The starting design is a nanobody (VHH) against an ATP-binding protein, whose sequence here may cover only one domain.

Target sequence: MEVKIGVRQVNRELVLESDQSAEAVAALVGEAVKADNGVLTLTDEKGRQVVVPVASLAYVEIAASGPRRVGFGA

Starting nanobody: QVQLVESGGGLVQAGDSLRLSCAASGLTLKGNLLGWFRQAPGREREFVASILGNIVLQYGTDSVKGRFAISRDNAKNTMYLQMNSLKPEDTAVYYCAARGLVGGRFVNEYWGQGTQVTVSS

Predicted complex (target, then binder):
């Protein structure tokens, strides 16, 4: 599953392919947002890590194969 | 008691803009998953957009992406949907929805009563 990450004050989009479900990735984002000084850590399918402080995040776009929604209704 | 209340719907002409609001009570929105859905008569409910904190996650279709913008105001515990360049095909009841996040899992699904948006040509 493809995940696109926008970082503030950086003109390029980070793109990674995750083996986790769209809901699992969204939960990691949610937990990072809940934490004081939170940090998002995602691991791609090759074991490489993307680490971004939540204060630097602009967006996390989740492109699920199949349903176009995350976490709602099944 | 969790309650979601939509407002800002109405009758507008094609090309107009509207801003929908979803006010939440009984739910702290920080880390919760929030979203907008819509349903036209005789059609299945359609996903429009979702947000987590201030971080946008998804838009439902290409026709929505670029015209609609989801956002939230942390101080007011309120989510918004800015709808620009409205088309008659956007006519629907718009619902806000939320899920809580507990122990790394999304739990409990809450829905508002909906607000009608009607776009005439």
């Amino acid at each position: 599953m493809e995940v696109k990450i926008g970082v503030r004050q950086v003109n390029r989009e980070l793109v990674l392919e995750s083996d986790q479900s769209a809901e699992a990735v969204a939960a990691l984002v949610g937990e990072a947002v809940k934490a004081d000084n939170g940090v998002l850590t995602l691991t791609d399918e090759k074991g490489r890590q993307v680490v971004v402080p939540v204060a630097s995040l602009a967006y996390v776009e989740i492109a699920a194969s199949g349903p176009r929604r995350v976490g709602f209704g099944a | 008691q969790v309650q979601l209340v939509e407002s800002g719907g109405g009758l507008v002409q094609a090309g107009d803009s509207l801003r929908l609001s979803c006010a939440a009570s009984g739910l702290t929105l920080k880390g919760n998953l929030l979203g907008w859905f819509r349903q036209a008569p005789g059609r299945e409910r359609e996903f429009v957009a979702s947000i987590l904190g201030n971080i946008v996650l998804q838009y439902g279709t290409d026709s929505v992406k670029g015209r609609f913008a989801i956002s939230r105001d942390n101080a007011k515990n309120t989510m918004y949907l800015q709808m620009n360049s409205l088309k008659p095909e956007d006519t629907a009841v718009y619902y806000c929805a939320a899920r809580g996040l507990v122990g790394g899992r999304f739990v409990n699904e809450y829905w508002g009563q909906g607000t009608q948006v009607t776009v005439s040509s």

All structures and changes in binding are computed predictions, unconfirmed by measurement. Residues are numbered sequentially along each chain, not by an antibody scheme.

The nanobody sits across three parts of the target. Its CDR2 runs alongside a strand, with binder Val56 and Leu57 forming backbone hydrogen bonds to target Val60 and Ile62. Its CDR3 rests Leu101 and Phe106 on the target helix running from Glu23 to Lys34. The target loop from Arg68 to Gly73 lies against both CDR and framework residues, with its Phe72 among binder Leu33, Phe37, Ala97, Arg99 and Glu109. This design serves as the first lead, and each design is built on the current lead.

## Design 1: position 57

The predicted binding outcome for Leu57→Tyr, compared with the current lead, is a loss. Binder Leu57 nestles against target Val60 and Ile62, where the two backbones pair. The tyrosine variant has no reliable pose, so the reason is an inference: a rigid, bulky ring may not fit this aliphatic patch.

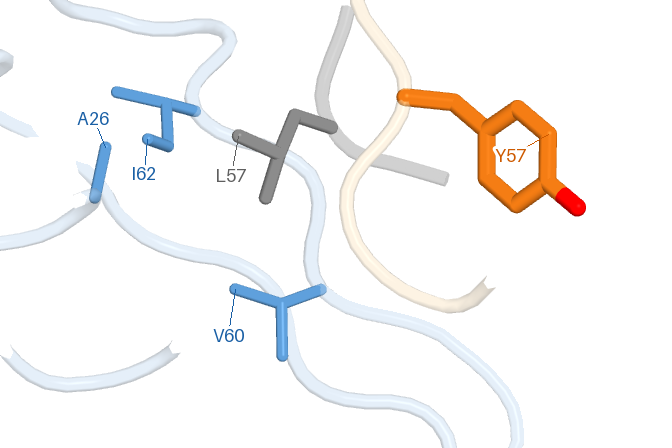
Leu57→Tyr, with the old side chain in gray, the new one in orange, and target Ala26, Val60 and Ile62 in blue. Only one of the repeated predictions is pictured each time, with dashes for its possible hydrogen bonds; the text counts only contacts that most of the models share.

## Design 2: position 57

As for Leu57→Ile, it is predicted to bind about as well as the current lead, which stays. Isoleucine only grazes target Val60 and gives up the packing and backbone bond with Ile62, while binder Lys30 leaves target Lys34. The contacts do not explain why these losses cost so little.

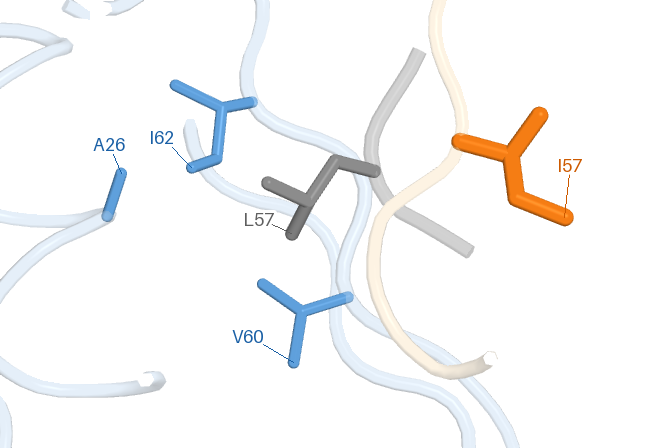
Leu57→Ile beside target Ala26, Val60 and Ile62.

## Design 3: positions 58, 103 and 106

The variant with Gln58→Ile, Gly103→Ser and Phe106→Leu shows far poorer predicted binding. In the lead, Gln58 hydrogen-bonds to the backbone of target Arg68 and Val70, which an isoleucine side chain cannot do. In CDR3, Gly103 brushes target Glu31 and Phe106 covers target Glu23, Ala26 and Ala27. No dependable pose emerges, and the blame cannot be divided among the replacements.

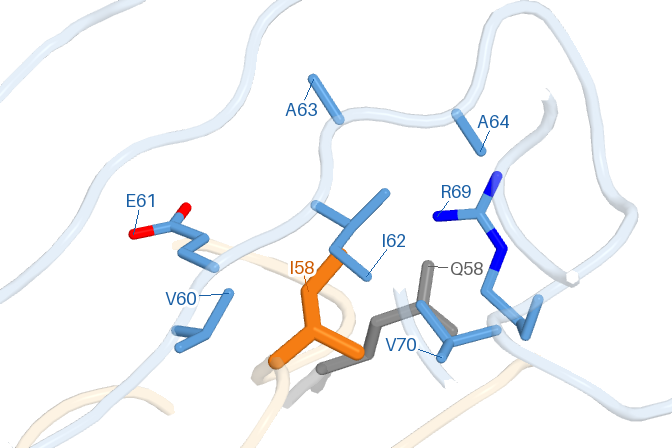
Gln58→Ile with target Val60 through Ala64, Arg69 and Val70.

## Design 4: position 57

Against the current lead, the computed binding outcome for Leu57→Pro is a large loss. Proline lacks a backbone NH and cannot reach as far as leucine does toward target Val60 and Ile62. Since isoleucine loses the Ile62 bond harmlessly, proline probably does more, distorting the CDR2 strand, though no trustworthy pose confirms this.

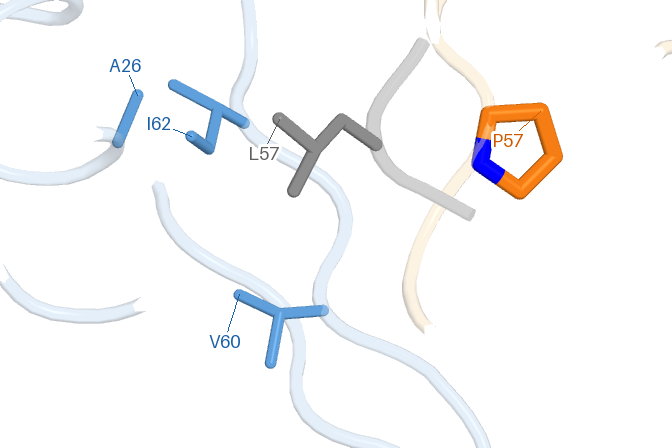
Leu57→Pro near target Ala26, Val60 and Ile62.

## Design 5: position 55

With Ile55→Arg, the nanobody is expected to bind more loosely than the current lead. This CDR2 isoleucine lies on a hydrophobic surface formed by the target's Leu57, Tyr59 and Val60. The arginine's placement is uncertain, but pulling a charged group out of water onto such a surface is likely to be costly.

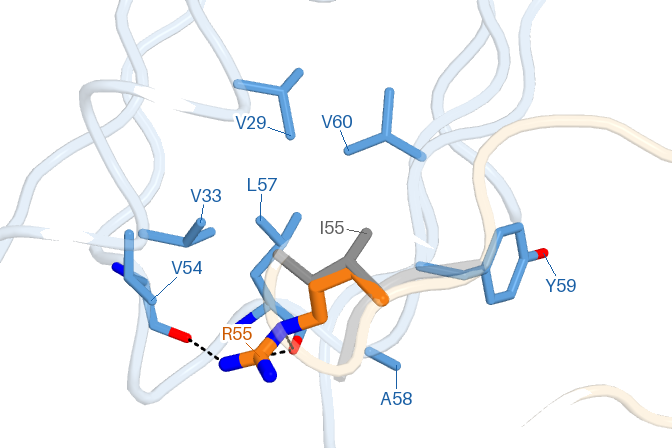
Ile55→Arg among target Val29, Val33, Val54 and Leu57 through Val60.

## Design 6: positions 53 and 106

The variant with Gly53→Leu and Phe106→Leu shows poorer modelled binding than the current lead. Binder Gly53 only skims target Val33, and a side chain there might strain the CDR2 turn. At 106, leucine offers the target helix less flat surface than phenylalanine. Either could be responsible, and the complex is too uncertain to inspect.

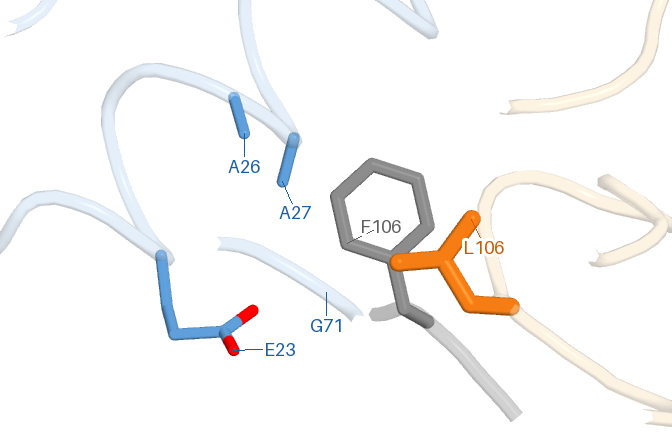
Phe106→Leu with target Glu23, Ala26, Ala27 and Gly71.

## Design 7: positions 33, 35 and 106

The predicted binding outcome for Leu33→Tyr, Gly35→Ser and Phe106→Leu together is a loss. In the current lead, CDR1 Leu33 meets target Gly71 and Phe72, and binder Gly35 lightly touches that same ring. Enlarging both may crowd Phe72, although the variant has no settled pose. Phe106→Leu again appears only in company, so its own effect is unknown.

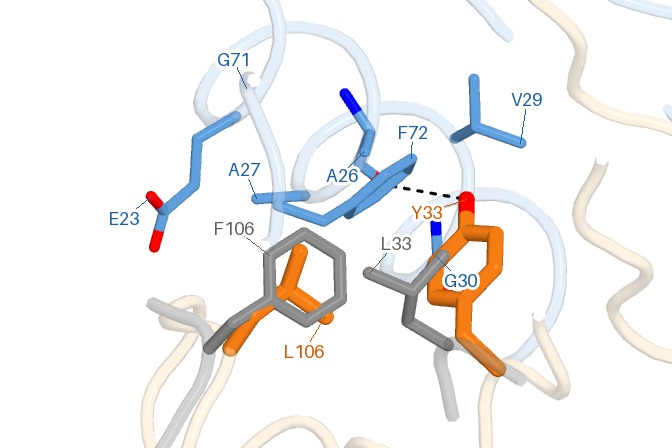
Leu33→Tyr and Phe106→Leu with target residues including Ala26, Ala27, Gly71 and Phe72.

## Design 8: positions 52, 99 and 104

With Leu52→Tyr, Arg99→Tyr and Gly104→Asn, the nanobody is predicted to bind far more loosely. All three positions face the target helix in the current lead: Leu52 touches its Ala26, Val29 and Gly30, Arg99 forms a salt bridge with its Glu23, and Gly104 makes a backbone hydrogen bond to its Glu31. Two new rings may overfill this space, but no reliable structure or single replacement tests that idea.

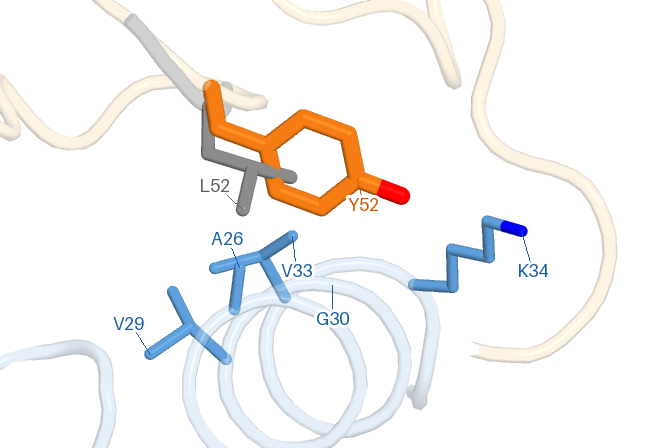
Leu52→Tyr facing target Ala26, Val29, Gly30, Val33 and Lys34.

## Design 9: position 54

The Asn54→Gly variant shows essentially unchanged predicted binding and is not carried forward. This CDR2 asparagine has only a glancing contact with target Ala58, and glycine makes no lasting one. Binder Lys30 also leaves target Val33 and Lys34, and binder Phe47 leaves target Arg68, suggesting that these contacts contribute little.

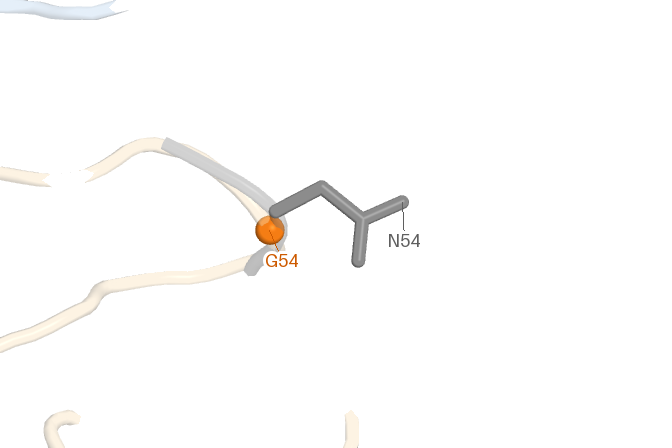
Asn54→Gly, with no target residue near enough to draw.

## Design 10: position 58

Relative to the current lead, the computed binding outcome for Gln58→Glu is a loss. Binder Gln58 rests on target Ile62 and Val70 and bonds to the backbone of Arg68 and Val70. Glutamate has nearly the same shape but cannot donate a side-chain hydrogen bond. That missing donor and the added charge are plausible causes, though the variant's pose is unresolved.

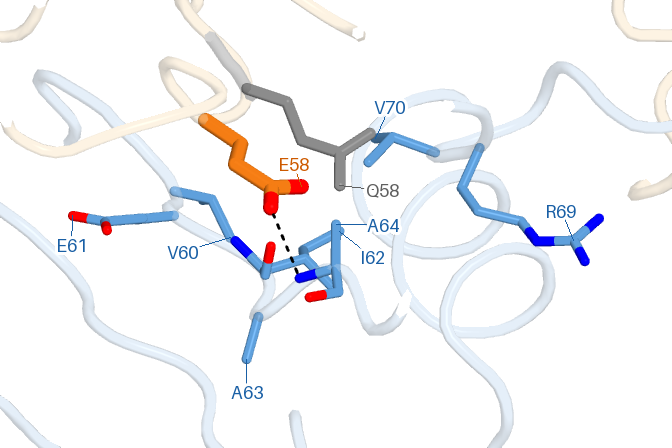
Gln58→Glu with target Val60 through Ala64, Arg69 and Val70.

## Design 11: position 99

With Arg99→Ala, the nanobody is predicted to bind more tightly, and this design becomes the current lead. Alanine gives up the salt bridge to target Glu23 and the hydrogen bond to Gly71, but still touches Phe72. Binder Phe106 now reaches target Gly71, while binder Lys30, Phe47 and Leu52 lose contact with target Lys34, Arg68 and Ala26, respectively. Fitting a long, charged side chain here may cost more than its polar bonds return.

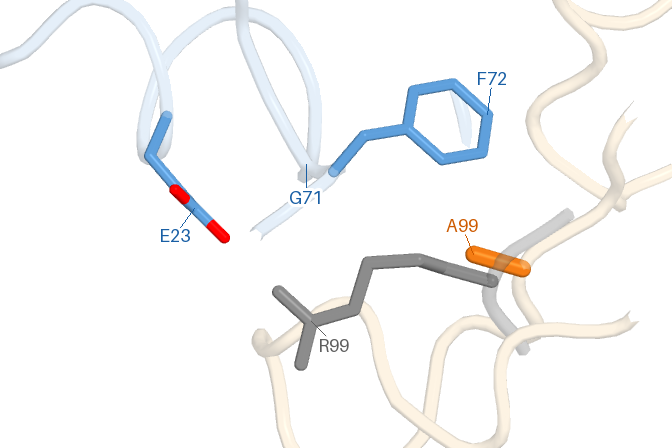
Arg99→Ala beside target Glu23, Gly71 and Phe72.

## Design 12: position 33

The Leu33→Tyr variant shows far poorer predicted binding than the current lead. Here the replacement stands alone, unlike in design 7, so the loss belongs to it. Leucine fits against target Gly71 and Phe72, whereas tyrosine yields no convincing pose. Its ring may take up room that the target loop needs.

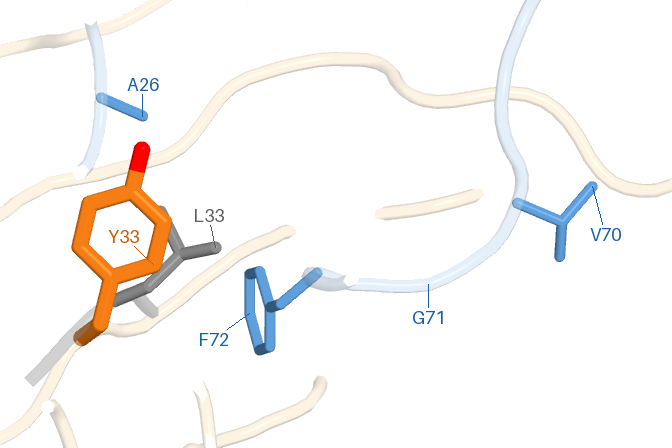
Leu33→Tyr with target Ala26, Val70, Gly71 and Phe72.

## Design 13: positions 30 and 101

The modelled binding outcome for Lys30→Tyr with Leu101→Asn is a large loss. In the current lead, Lys30 scarcely reaches target Val33, while Leu101 spreads over target Ala27, Gly30 and Glu31 and makes a backbone hydrogen bond to Lys34. Swapping that hydrophobic cover for a polar amide looks the likelier cause, but neither replacement is isolated and the new pose is uncertain.

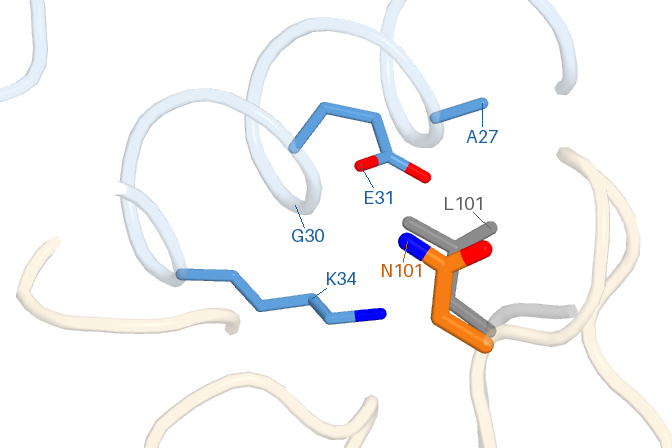
Leu101→Asn laid onto the earlier design's pose, with target Ala27, Gly30, Glu31 and Lys34.

## Design 14: position 33

As for Leu33→Arg, it is expected to bind far more loosely than the current lead. It puts a long, charged side chain where leucine supports target Gly71 and Phe72, and no reliable pose results. Together with the tyrosine result, this suggests a snug, nonpolar site with little room to spare.

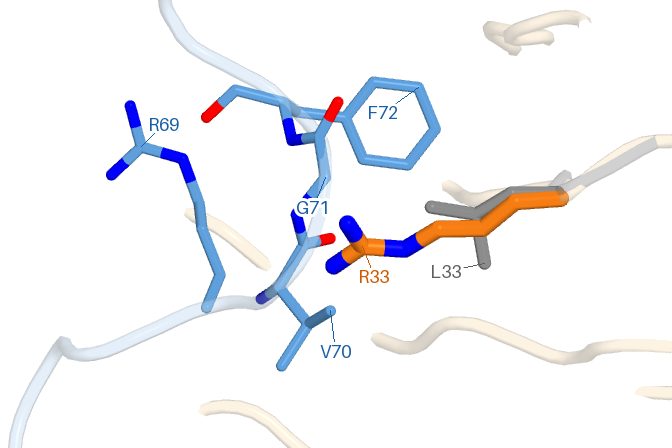
Leu33→Arg overlaid on the earlier design's pose, with target Arg69 through Phe72.

## Design 15: positions 31 and 33

The variant with Gly31→Ile and Leu33→Ile shows far poorer computed binding than the current lead. Binder Gly31 brushes target Val33 and Lys34, but Ile31 holds no steady contact. Binder Ile33 keeps target Phe72 and loses Gly71. CDR3 also slips on the helix, with Leu101 losing target Glu31 and Lys34, and Phe106 losing target Ala27. One or both beta-branched residues may reshape CDR1 and disturb the neighbouring loop.

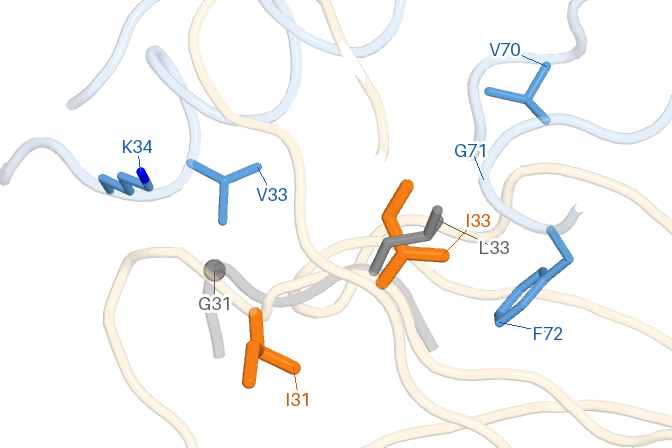
Gly31→Ile and Leu33→Ile with target Val33, Lys34 and Val70 through Phe72.

## Design 16: positions 57 and 106

The predicted binding outcome for Leu57→Met with Phe106→Tyr is a gain, and both enter the current lead. Methionine keeps target Val60 and extends to Ala26 and Val29, though the backbone bond to Ile62 is lost. Tyrosine stays on target Ala26 and Ala27, trades Gly71 for Val70, and adds hydrogen bonds to Glu23 and the Ala26 backbone.

Nearby, binder Leu33 shifts from target Gly71 to Val70, binder Arg105 meets target Glu23, and binder Glu109 bonds to the target's Phe72 backbone. Binder Ile55 and Gln58 lose packing against target Val29 and Val70, respectively. A firmer hold on the helix may explain the gain, but neither replacement can claim it alone.

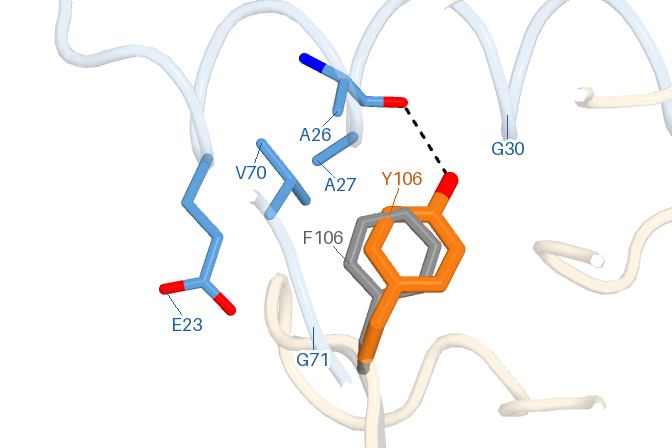
Phe106→Tyr with target Glu23, Ala26, Ala27, Gly30, Val70 and Gly71.

## Design 17: positions 30, 52 and 57

With Lys30→Asn, Leu52→Ile and Met57→Leu, the nanobody is predicted to bind more tightly, making this the current lead. Asn30 has a lighter touch on target Val33 than lysine, and Ile52 keeps target Val29 while exchanging Gly30 for Ala26. The restored Leu57 recovers its backbone bond to target Ile62, keeps Ala26, and meets Val70 in place of Val29 and Val60. Binder Ile55 regains target Val29. CDR2 may now sit better between helix and strand, though the individual contributions are unknown.

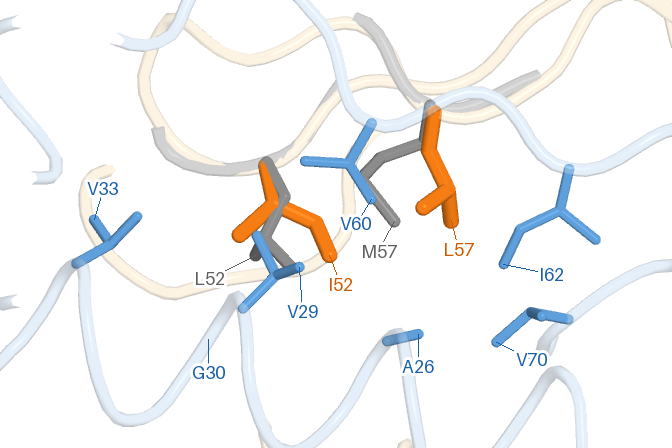
Met57→Leu and Leu52→Ile with target residues including Ala26, Val29, Val60, Ile62 and Val70.

## Design 18: positions 52, 54 and 58

The variant with Ile52→Leu, Asn54→Asp and Gln58→Glu shows far poorer predicted binding than the current lead. Leu52 moves from target Ala26 back to Gly30, and Asp54 only grazes target Ala58. Glu58 gains a salt bridge with target Arg69 but loses glutamine's packing and its bonds to the backbone of Ile62, Arg68 and Val70. Binder Leu57 trades target Ala26 and Val70 for Val60, and binder Phe47 leaves target Ala64. Given design 10, glutamate probably contributes to the loss, though it may not account for all of it.

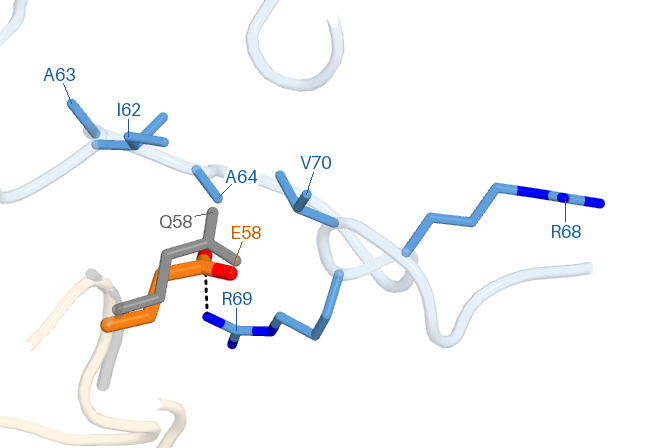
Gln58→Glu with target Ile62 through Ala64 and Arg68 through Val70.

## The resulting design

Design 17 is the best overall, with a confidently modelled interface and far better predicted binding than the start. It carries Lys30→Asn, Leu52→Ile, Arg99→Ala and Phe106→Tyr.

Final nanobody: QVQLVESGGGLVQAGDSLRLSCAASGLTLNGNLLGWFRQAPGREREFVASIIGNIVLQYGTDSVKGRFAISRDNAKNTMYLQMNSLKPEDTAVYYCAAAGLVGGRYVNEYWGQGTQVTVSS

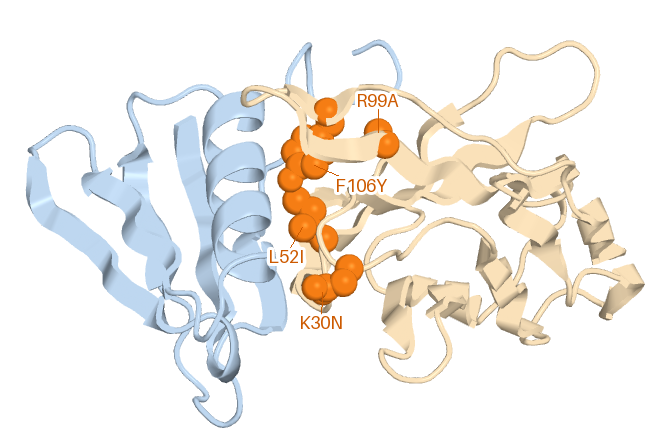
The whole final complex, with the target in pale blue, the binder in pale orange and side chains that differ from the start as orange spheres.

## What this target wants

Around target Phe72, the predictions favor a roomy, largely nonpolar pocket, lined by binder Leu33, Phe37, Ala97, Ala99, Glu109 and Trp111. Alanine is preferred to arginine at 99, the only gain traced to a single replacement. At 33 they favor keeping leucine and avoiding tyrosine or arginine.

Along the target strand, they favor CDR2 backbone pairing, hydrophobic isoleucine over arginine at 55, and an aliphatic side chain at 57. Leucine, isoleucine and, in combination, methionine are accommodated there, while tyrosine and especially proline are disfavored. Binder Gln58 ties the target's strand and loop together through hydrogen bonds to their backbone, and is preferred to glutamate. Position 54 appears more forgiving.

On the target helix, the favored combination is binder Ile52, Leu101 and Tyr106: aliphatic cover for small helix residues, plus a ring that can hydrogen-bond. That evidence comes only from grouped replacements. Overall, the predictions favor close nonpolar fit and hydrogen bonds to the target backbone over charge in the core of the interface, even where a salt bridge is available.